# A nanobody against an EthD domain-containing protein

A protein surface made largely of loops poses a mixed chemical problem. On this bacterial EthD domain-containing protein, acidic side chains lay beside methionine and aromatic rings, with stretches of backbone between them. A binder had to bury greasy surface without stranding the polar groups next to it. Here the binder was a nanobody of 116 residues. All structures and binding outcomes described below came from computation, not from measurement.

Target sequence: MFTIRATYIPKDDMYFDKEYYVTHHLPLAKKLLSGHVNYIKLYAEFGTRVMMSENEFRSPGVFVLLVNSKTDVDDFNAFRTSDDVKPLRDDIKNYTNCVPEWTVAEVVM

Starting nanobody: EVQLQASGGGLVQAGGSLRLSCAASRSIFYFSRQGWYRQAPGKQRELVASISGLGKTKYPDSVKGRFAISRDNAENTVYLQMNSLKPEDTAVYYCNTPFGPGRTFWGQGTQVTVSS

Co-folded model of the target and the binder:
């Protein structure tokens, strides 16, 4: 299994609209990923920070996709490079001016 | 739609203190910049405090050491603690947040009057 993560990188002049993300962007992502990528779980995390240090803020928002195999990771990368991702990409400015860093990791459960 | 509500203004004697509050109608202060501004009659609106999404604060020299901005993200509220108030601090105080592409939301003002 693999996690695919978009980690939004914080900056001094940032904005991140959690309410818009939860009510509009996540539903849009679920809709557009349907039929392109098989995933086990899709979720978001908000306000990531160092556990014992409140001032060591890491990210305003993280998108997480849990998938079964490397083939599912490849399908996601194909979706991201296709024209079909455009509505998601165009919606980013409506909730943030942060740039996401995309990562993948192997998961053992 | 975002609505900001500034409150806590009033009449105070010189040397006194006030705390202003700016409450948002929804969860927008989580990771964004907020500012407090003031406008005296016949003057331009000026920044008196800002807090960045990372919590970095800025103050002009006219209020530095007397004013403190803080944020309570759980309550969707930004505060301005104003100490050692002077008659020159008499103005209408506004809060704002830049939030989205080319968008800045402003609260209605709250009057602060400092008597000598």
């Amino acid at each position: 299994m693999f996690t695919i993560r978009a980690t939004y990188i914080p900056k001094d002049d940032m904005y991140f609209d959690k309410e818009y993300y939860v009510t509009h962007h996540l539903p849009l992502a679920k809709k557009l990923l349907s039929g392109h990528v098989n995933y086990i779980k899709l979720y978001a995390e908000f306000g990531t920070r160092v556990m014992m240090s409140e001032n060591e803020f890491r990210s305003p928002g993280v998108f997480v996709l849990l998938v079964n195999s490397k083939t599912d990771v490849d399908d996601f990368n194909a979706f991201r490079t296709s024209d079909d991702v455009k509505p998601l990409r165009d919606d980013i400015k409506n909730y943030t001016n942060c740039v996401p860093e995309w990562t993948v990791a192997e998961v053992v459960m | 739609e975002v609505q900001l509500q500034a409150s806590g203004g009033g009449l105070v004697q010189a040397g006194g203190s006030l705390r202003l509050s700016c409450a948002a109608s929804r969860s927008i202060f989580y990771f964004s910049r907020q500012g407090w501004y003031r406008q005296a009659p016949g003057k331009q609106r000026e920044l008196v405090a800002s807090i960045s999404g990372l919590g970095k604060t800025k103050y002009p020299d006219s209020v530095k050491g007397r004013f403190a901005i803080s944020r309570d993200n759980a309550e969707n509220t930004v505060y301005l603690q104003m100490n050692s108030l002077k008659p020159e601090d008499t103005a209408v105080y506004y809060c704002n947040t830049p939030f989205g592409p080319g968008r800045t939301f402003w609260g209605q003002g709250t009057q602060v009057t400092v008597s000598s």

Residues are numbered sequentially along each chain, not by an antibody scheme. In the starting model, the nanobody's CDR1 loop formed salt bridges from R26 to target D17 and E19, rested Y30 against target F46, and set F31 among target M14, G47, F57 and P60. In CDR2, S52, G53 and L54 met the target loop around D12. In CDR3, F99 lay along target Y15, F16 and D17, while P101 touched target K93.

Each trial applied one or more mutations to the parent, the best design at that point, and was judged against it. Mutations always refer to the nanobody.

## The three CDRs along the target loop

In trial 1, S27N in CDR1 and P101Y in CDR3 together were predicted to diminish binding. In the parent, S27 had only grazed target D17 and E19, and P101 had rested against target K93. The variant could not be placed reliably on the target, so its contacts offered no explanation, and neither mutation could be blamed individually.

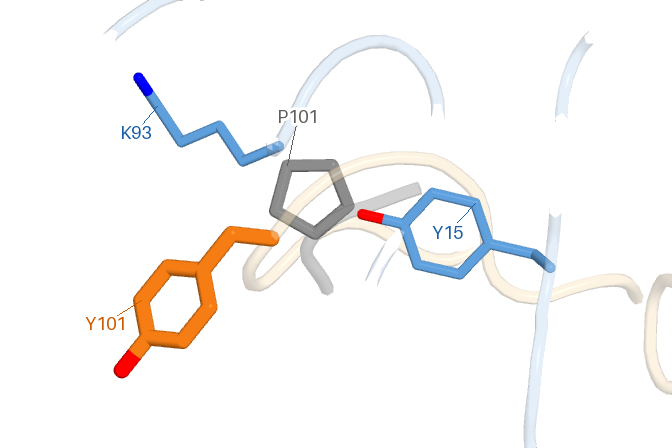
P101Y beside target Y15 and K93, with the old side chain in gray, the new one in orange and target residues in blue. In every panel, a dashed line is a polar contact in that particular model; a bond that most other predictions lack is treated as absent in the text.

Trial 2 combined R33K, L54F and F99H, one in each CDR, and the modelled interface improved. R33 had brushed target D12 through M14, whereas K33 lay against D13 and made a backbone hydrogen bond with M14. F54 traded the leucine's contacts with target K11 and D12 for F57, S59 and P60, keeping P10 and M14. H99 gave up the phenylalanine's contacts with target Y15 and F16 but hydrogen-bonded to D17, as an imidazole can and a phenyl ring cannot.

Nearby, nanobody S32 gained a hydrogen bond to the backbone of target F16, while nanobody G53 lost its bond to target D12. All three mutations were carried forward, although this trial could not divide the credit among them.

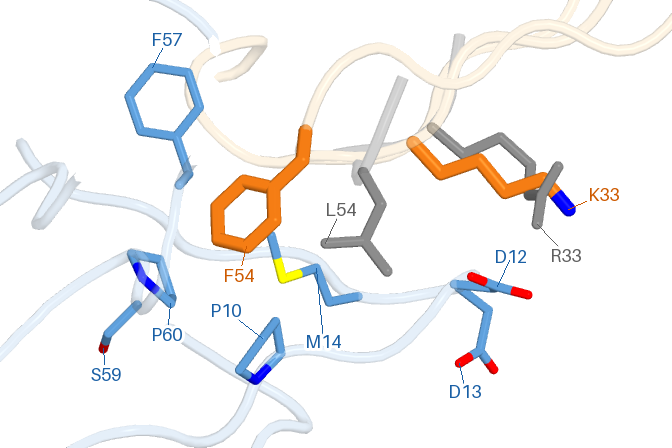
L54F and R33K with target P10, D12, D13, M14, F57, S59 and P60.

Trial 3 made the reversion F54L, and predicted affinity fell. Leucine returned to target P10, K11 and D12, and the nanobody's G53 backbone bond reappeared, but the contacts with target M14, F57, S59 and P60 were gone. In this parent, reaching toward the F57 patch seemed to be worth more than the recovered bond. The comparison also suggested that L54F had contributed to the previous gain.

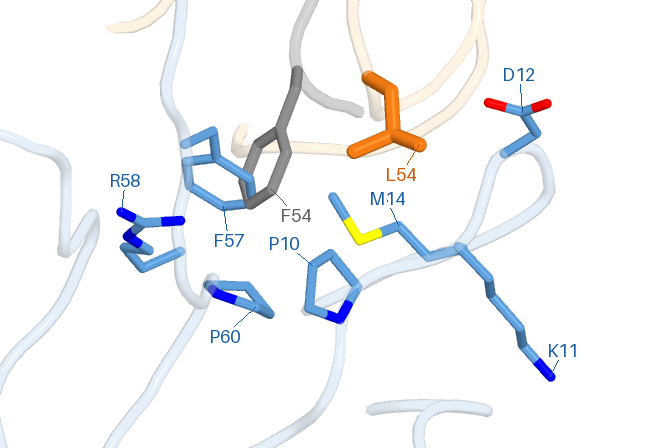
F54L among target P10, K11, D12, M14, F57 and P60.

With K33N, in trial 4, the nanobody was predicted to bind worse. Asparagine kept the contact with target D13 and the backbone bond with M14, and even added a hydrogen bond to the backbone of D12. However, nanobody F54 lost touch with target P10, and a positive charge disappeared from beside two aspartates. Either loss may have outweighed the added bond.

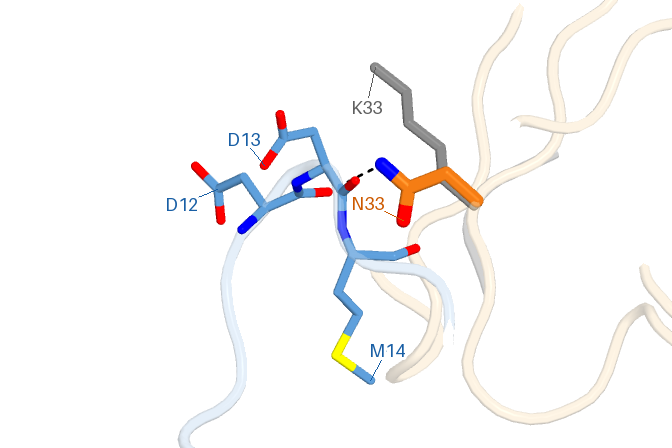
K33N next to target D12, D13 and M14.

Trial 5 brought together F54L, H99I and P101K, and the modelled interface deteriorated sharply. No dependable binding arrangement emerged. The mutations removed the ring that had reached target F57, the imidazole bonded to target D17, and the proline beside target K93, where a lysine might have met a like charge. The share of each in the decline remained unknown.

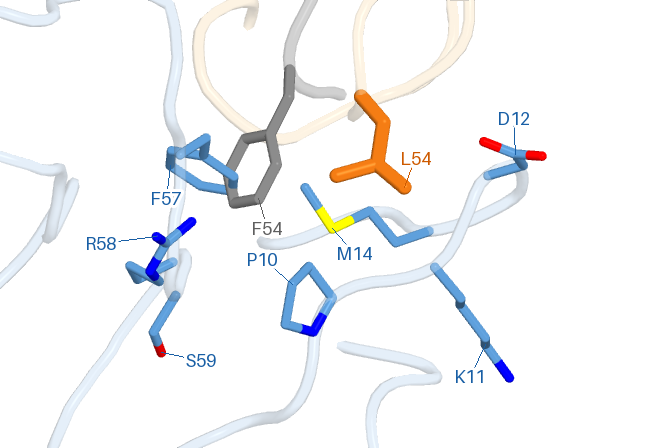
F54L with target P10, K11, D12, M14 and F57.

## CDR1 and CDR3 around target D17 and K93

The CDR1 mutation R26K, in trial 6, was predicted to diminish binding. Arginine had formed a salt bridge with target D17 and lain against E19, but lysine made only a glancing contact with E19. Since the charge was unchanged, the difference probably lay in geometry: arginine reaches farther, and its flat guanidinium group can meet a carboxylate edge to edge.

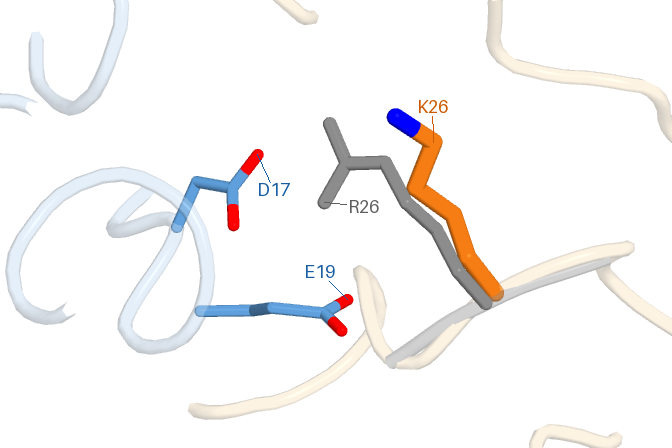
R26K facing target D17 and E19.

Trial 7 tested P101Y alone, and predicted affinity rose. Proline had touched only target K93. Tyrosine covered both K93 and N94 and hydrogen-bonded to the backbone of target D90, while nanobody F31 gained contact with target F46. A residue able to donate hydrogen bonds, which proline cannot do, appeared to suit this helical edge. Y101 was carried forward. The same mutation had been part of the unfavorable trial 1, but with a different parent and a second mutation alongside it.

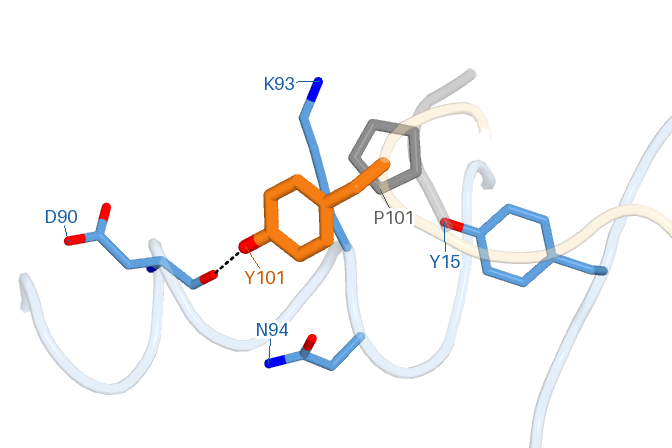
P101Y with target Y15, D90, K93 and N94.

After F31P, S32T and G100L were introduced in trial 8, the design was predicted to bind far worse, and its position on the target became uncertain. In the parent, F31 had nestled against target F46, G47, F57 and P60 and shared a backbone hydrogen bond with F16. S32 had touched target Y15 and also bonded to the F16 backbone, while G100 had skimmed target Y15 and K93. Proline lacks both the aromatic ring and a backbone NH, a plausible source of harm, but the added bulk at the other positions could also have mattered.

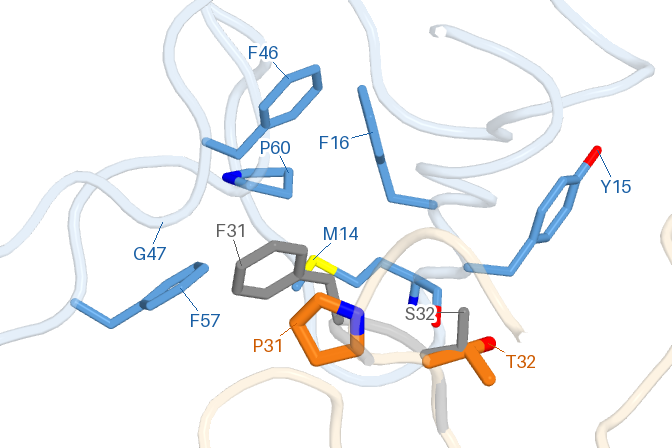
F31P and S32T, laid onto the parent's pose, with target M14, Y15, F16, F46, G47, F57 and P60.

Trial 9 paired I28H with H99I, and predicted affinity fell steeply. Both original residues had contacted target D17, with H99 supplying a hydrogen bond that isoleucine could not. The variant yielded no trustworthy model of the complex, so disruption around that aspartate was only an inference, and the two mutations could not be separated.

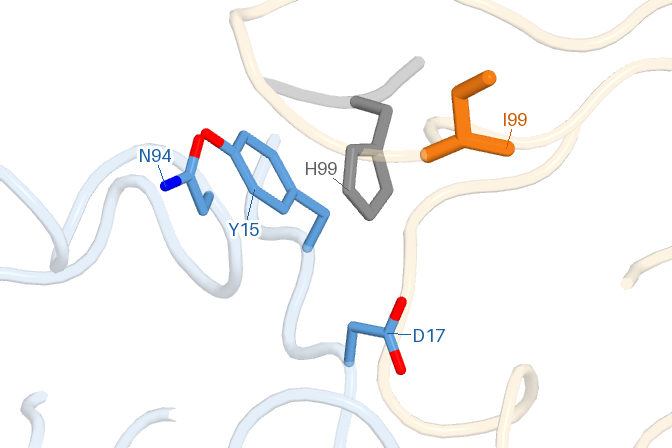
H99I near target Y15, D17 and N94.

In trial 10, Y30E was predicted to boost binding. The parent's tyrosine made only slight contact with target F16, and glutamate lightly touched both F16 and K18. An acid near that lysine may have been electrostatically favorable, but no salt bridge appeared, and the contacts did not really explain the gain. E30 became part of the parent.

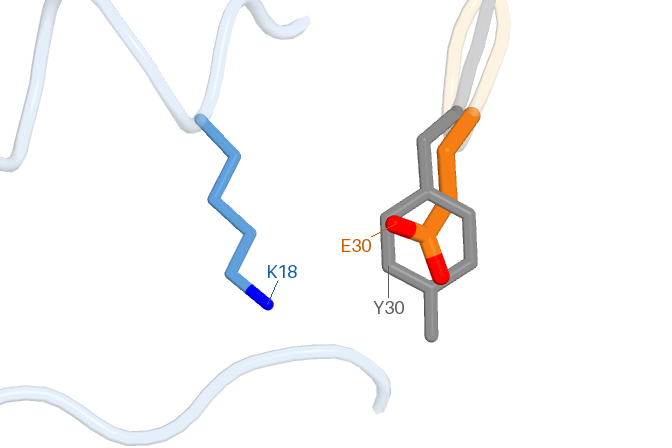
Y30E beside target K18.

Trial 11 introduced R26H, and the modelled interface deteriorated. Histidine, shorter than arginine and mostly uncharged, lost the salt bridge to target D17 and stayed only loosely in touch with D17 and E19. A new hydrogen bond from nanobody Y101 to target N94 did not make up the difference. Together with the lysine result, this suggested that position 26 needed arginine's reach and shape as well as a positive charge.

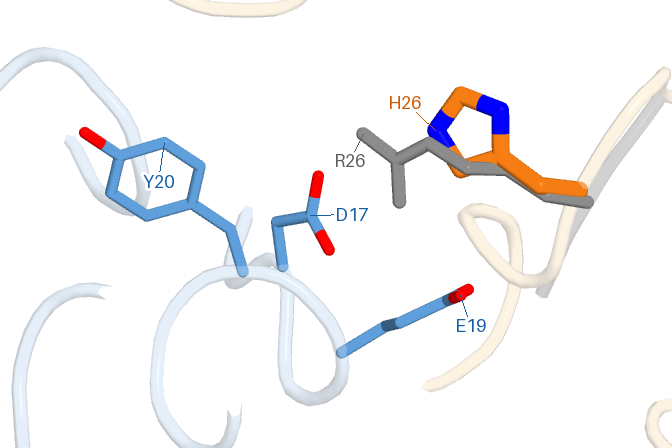
R26H with target D17, E19 and Y20.

The H99L variant of trial 12 was predicted to bind worse. Histidine had lain against target D17 and hydrogen-bonded to it, whereas leucine merely brushed Y15 and D17. Nanobody Y101 also lost contact with target N94. As a single mutation, this gave direct support to the idea that the carboxylate preferred a polar partner at position 99 to a hydrocarbon of similar size.

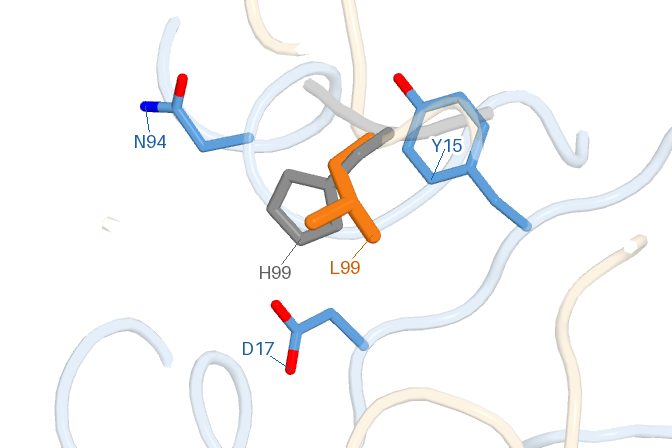
H99L alongside target Y15, D17 and N94.

## CDR1 against target F16 and its neighbors

Trial 13 made the mutation F31G, and predicted affinity dropped a long way. With the side chain gone, the nanobody no longer settled into a credible position. The ring had filled the largely nonpolar patch formed by target F46, G47, F57 and P60. Glycine presumably left that patch uncovered, and its flexibility may also have loosened the backbone bond to target F16. This trial isolated F31 as a likely anchor.

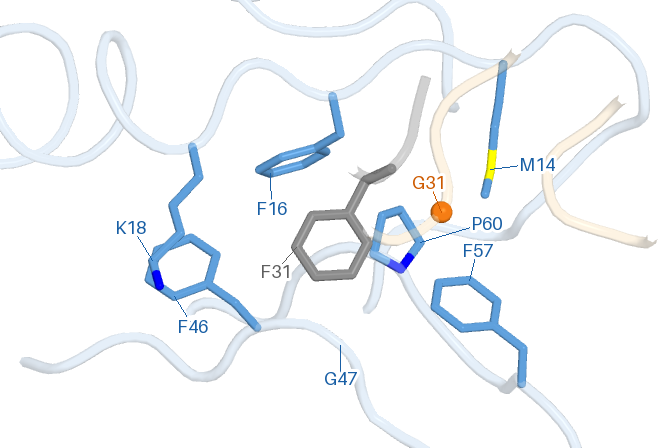
F31G with target M14, F16, F46, G47, F57 and P60.

S32Y and P98T, combined in trial 14, were predicted to diminish binding greatly. The small S32 had fitted against target Y15 while bonding to the F16 backbone, and P98 in CDR3 had lightly touched Y15. Tyrosine may have been too large for that space, or the loss of proline may have relaxed CDR3. With no reliable placement of the variant, the two explanations could not be told apart.

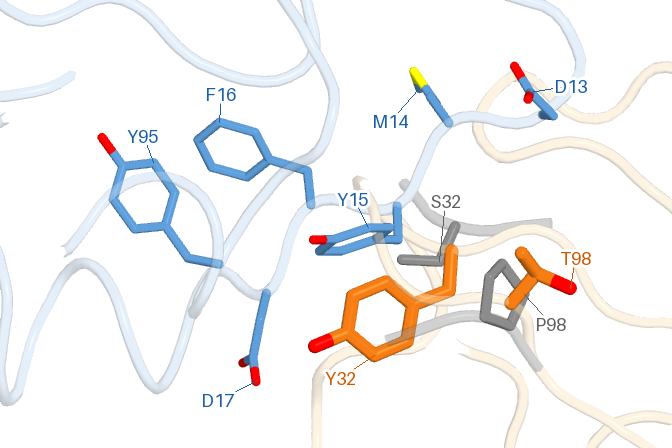
S32Y and P98T, laid onto the parent's pose, with target D13 through D17 and Y95.

With I28T, in trial 15, the modelled interface deteriorated. Isoleucine had been only marginally in contact with target D17, and threonine had no persistent target contact. Nanobody R26 also lost touch with target E19. Such small changes explained little, though I28 may have helped to hold CDR1 in shape.

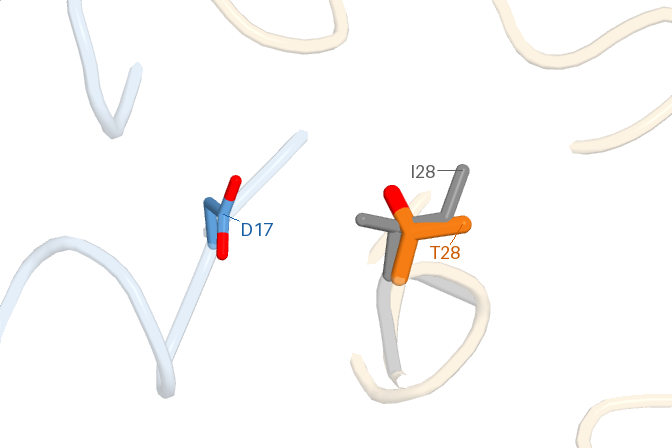
I28T near target D17.

Trial 16 joined F31L to S32K, and the nanobody was predicted to bind much worse. Again, the model could not establish how it sat on the target. Leucine kept position 31 hydrophobic but lacked the broad ring that had met target F46 and F57, while lysine put a long, charged chain where serine had bonded to the target F16 backbone. Either could have been responsible.

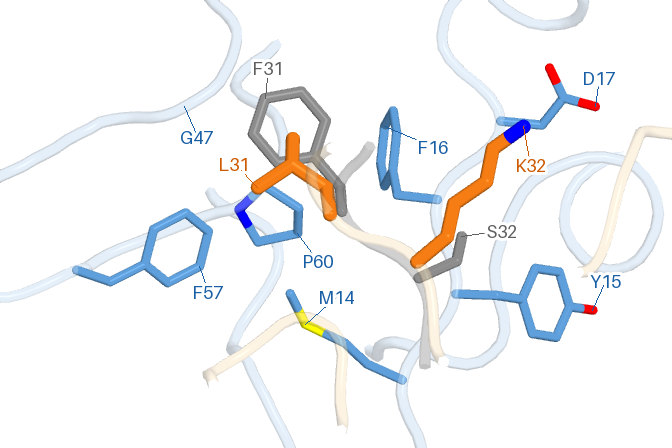
F31L and S32K with target M14, Y15, F16, D17, G47, F57 and P60.

## The flanks near target Y15 and D12

Trial 17 combined S27N with Y101S, and predicted affinity rose. N27 skimmed target D17 and E19 much as serine had. The visible change was mainly in CDR3, where Y101 had lain against target K93 and N94. S101 instead made a hydrogen bond involving the backbone with target Y15, and another between its own backbone and that of K93. Nanobody G102 also gained a backbone bond to target Y15, although R26 lost contact with target E19.

The smaller residue may have let CDR3 approach more closely. Serine and tyrosine both supply the backbone NH that proline lacks, which could help explain why each appeared in an improved design. Both mutations were carried forward, with neither isolated as the cause.

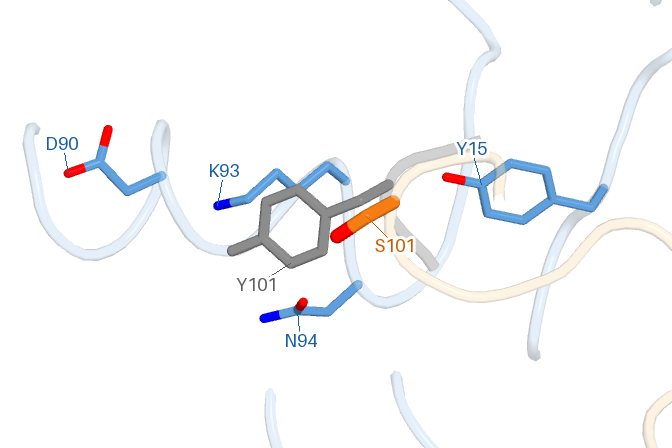
Y101S with target Y15, D90, K93 and N94.

In trial 18, F54D left predicted affinity essentially unchanged, and the parent was retained. By this stage, F54 lay against target P10, K11, D12 and F57. Aspartate kept only the F57 contact but added a hydrogen bond involving the backbone with target R49, and nanobody R26 regained contact with target E19. Polar bonding apparently offset the lost packing, so position 54 did not strictly require an aromatic ring.

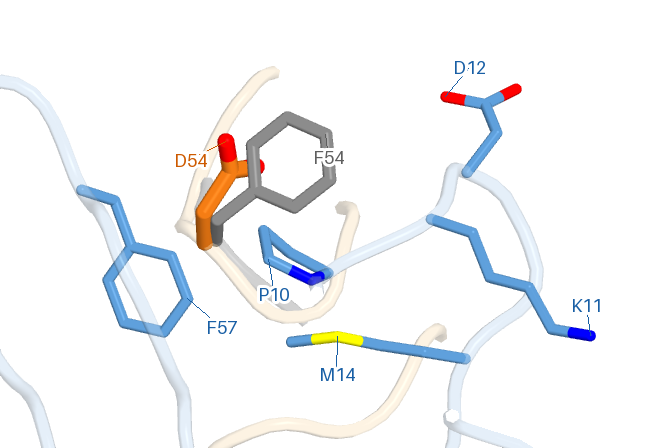
F54D among target P10, K11, D12, M14 and F57.

Trial 19 paired F54L with H99A, and the design was predicted to bind worse. Leucine kept target P10 and F57 but released K11 and D12. Alanine lost histidine's hydrogen bond to target D17 and only grazed Y15. Elsewhere, nanobody K33 left target D13, nanobody K58 lost a salt bridge to target D12, and S101 lost its bond to target Y15. New contacts from nanobody R26, I28 and S52 to target E19, D17 and D12, respectively, did not compensate. The result agreed with earlier trials at both positions without apportioning the loss.

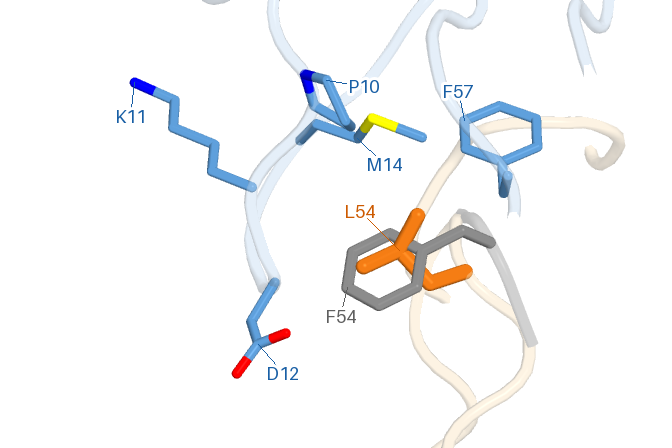
F54L with target P10, K11, D12, M14 and F57.

## The interface as a whole

The best design came from trial 17 and carried S27N, Y30E, R33K, L54F, F99H and P101S. It was predicted to bind far better than the starting nanobody, and its interface was modelled with confidence.

Final nanobody: EVQLQASGGGLVQAGGSLRLSCAASRNIFEFSKQGWYRQAPGKQRELVASISGFGKTKYPDSVKGRFAISRDNAENTVYLQMNSLKPEDTAVYYCNTPHGSGRTFWGQGTQVTVSS

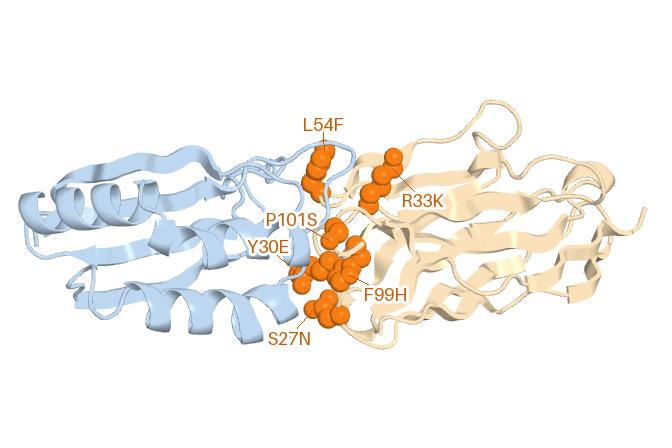
The final complex, with the target in pale blue, the nanobody in pale orange and side chains that differ from the start as orange spheres.

The predictions favored an aromatic anchor surrounded by well-placed polar groups. Nanobody F31 covered target F46, G47, F57 and P60, while the stretch from F31 to K33 hydrogen-bonded to the backbone of target F16 and M14. Every variant that replaced F31 or S32 was predicted to bind far worse, although only F31 was tested alone. Phenylalanine at 31 and the small serine at 32 were therefore the choices to preserve.

Around the target's acids, the predictions favored arginine at 26 and histidine at 99 for D17, and lysine at 33 beside D13, with nanobody K58 bridging to D12. The substitutions to avoid were lysine or histidine at 26, aliphatic residues at 99, asparagine at 33 and threonine at 28.

The edges allowed more variety. Position 54 accepted phenylalanine or aspartate, while leucine fared worse, and glutamate was preferred to tyrosine at 30. At 101, the predictions favored a residue that could hydrogen-bond near target K93. In the best design this was serine, with the CDR3 backbone bonding to target Y15 and K93.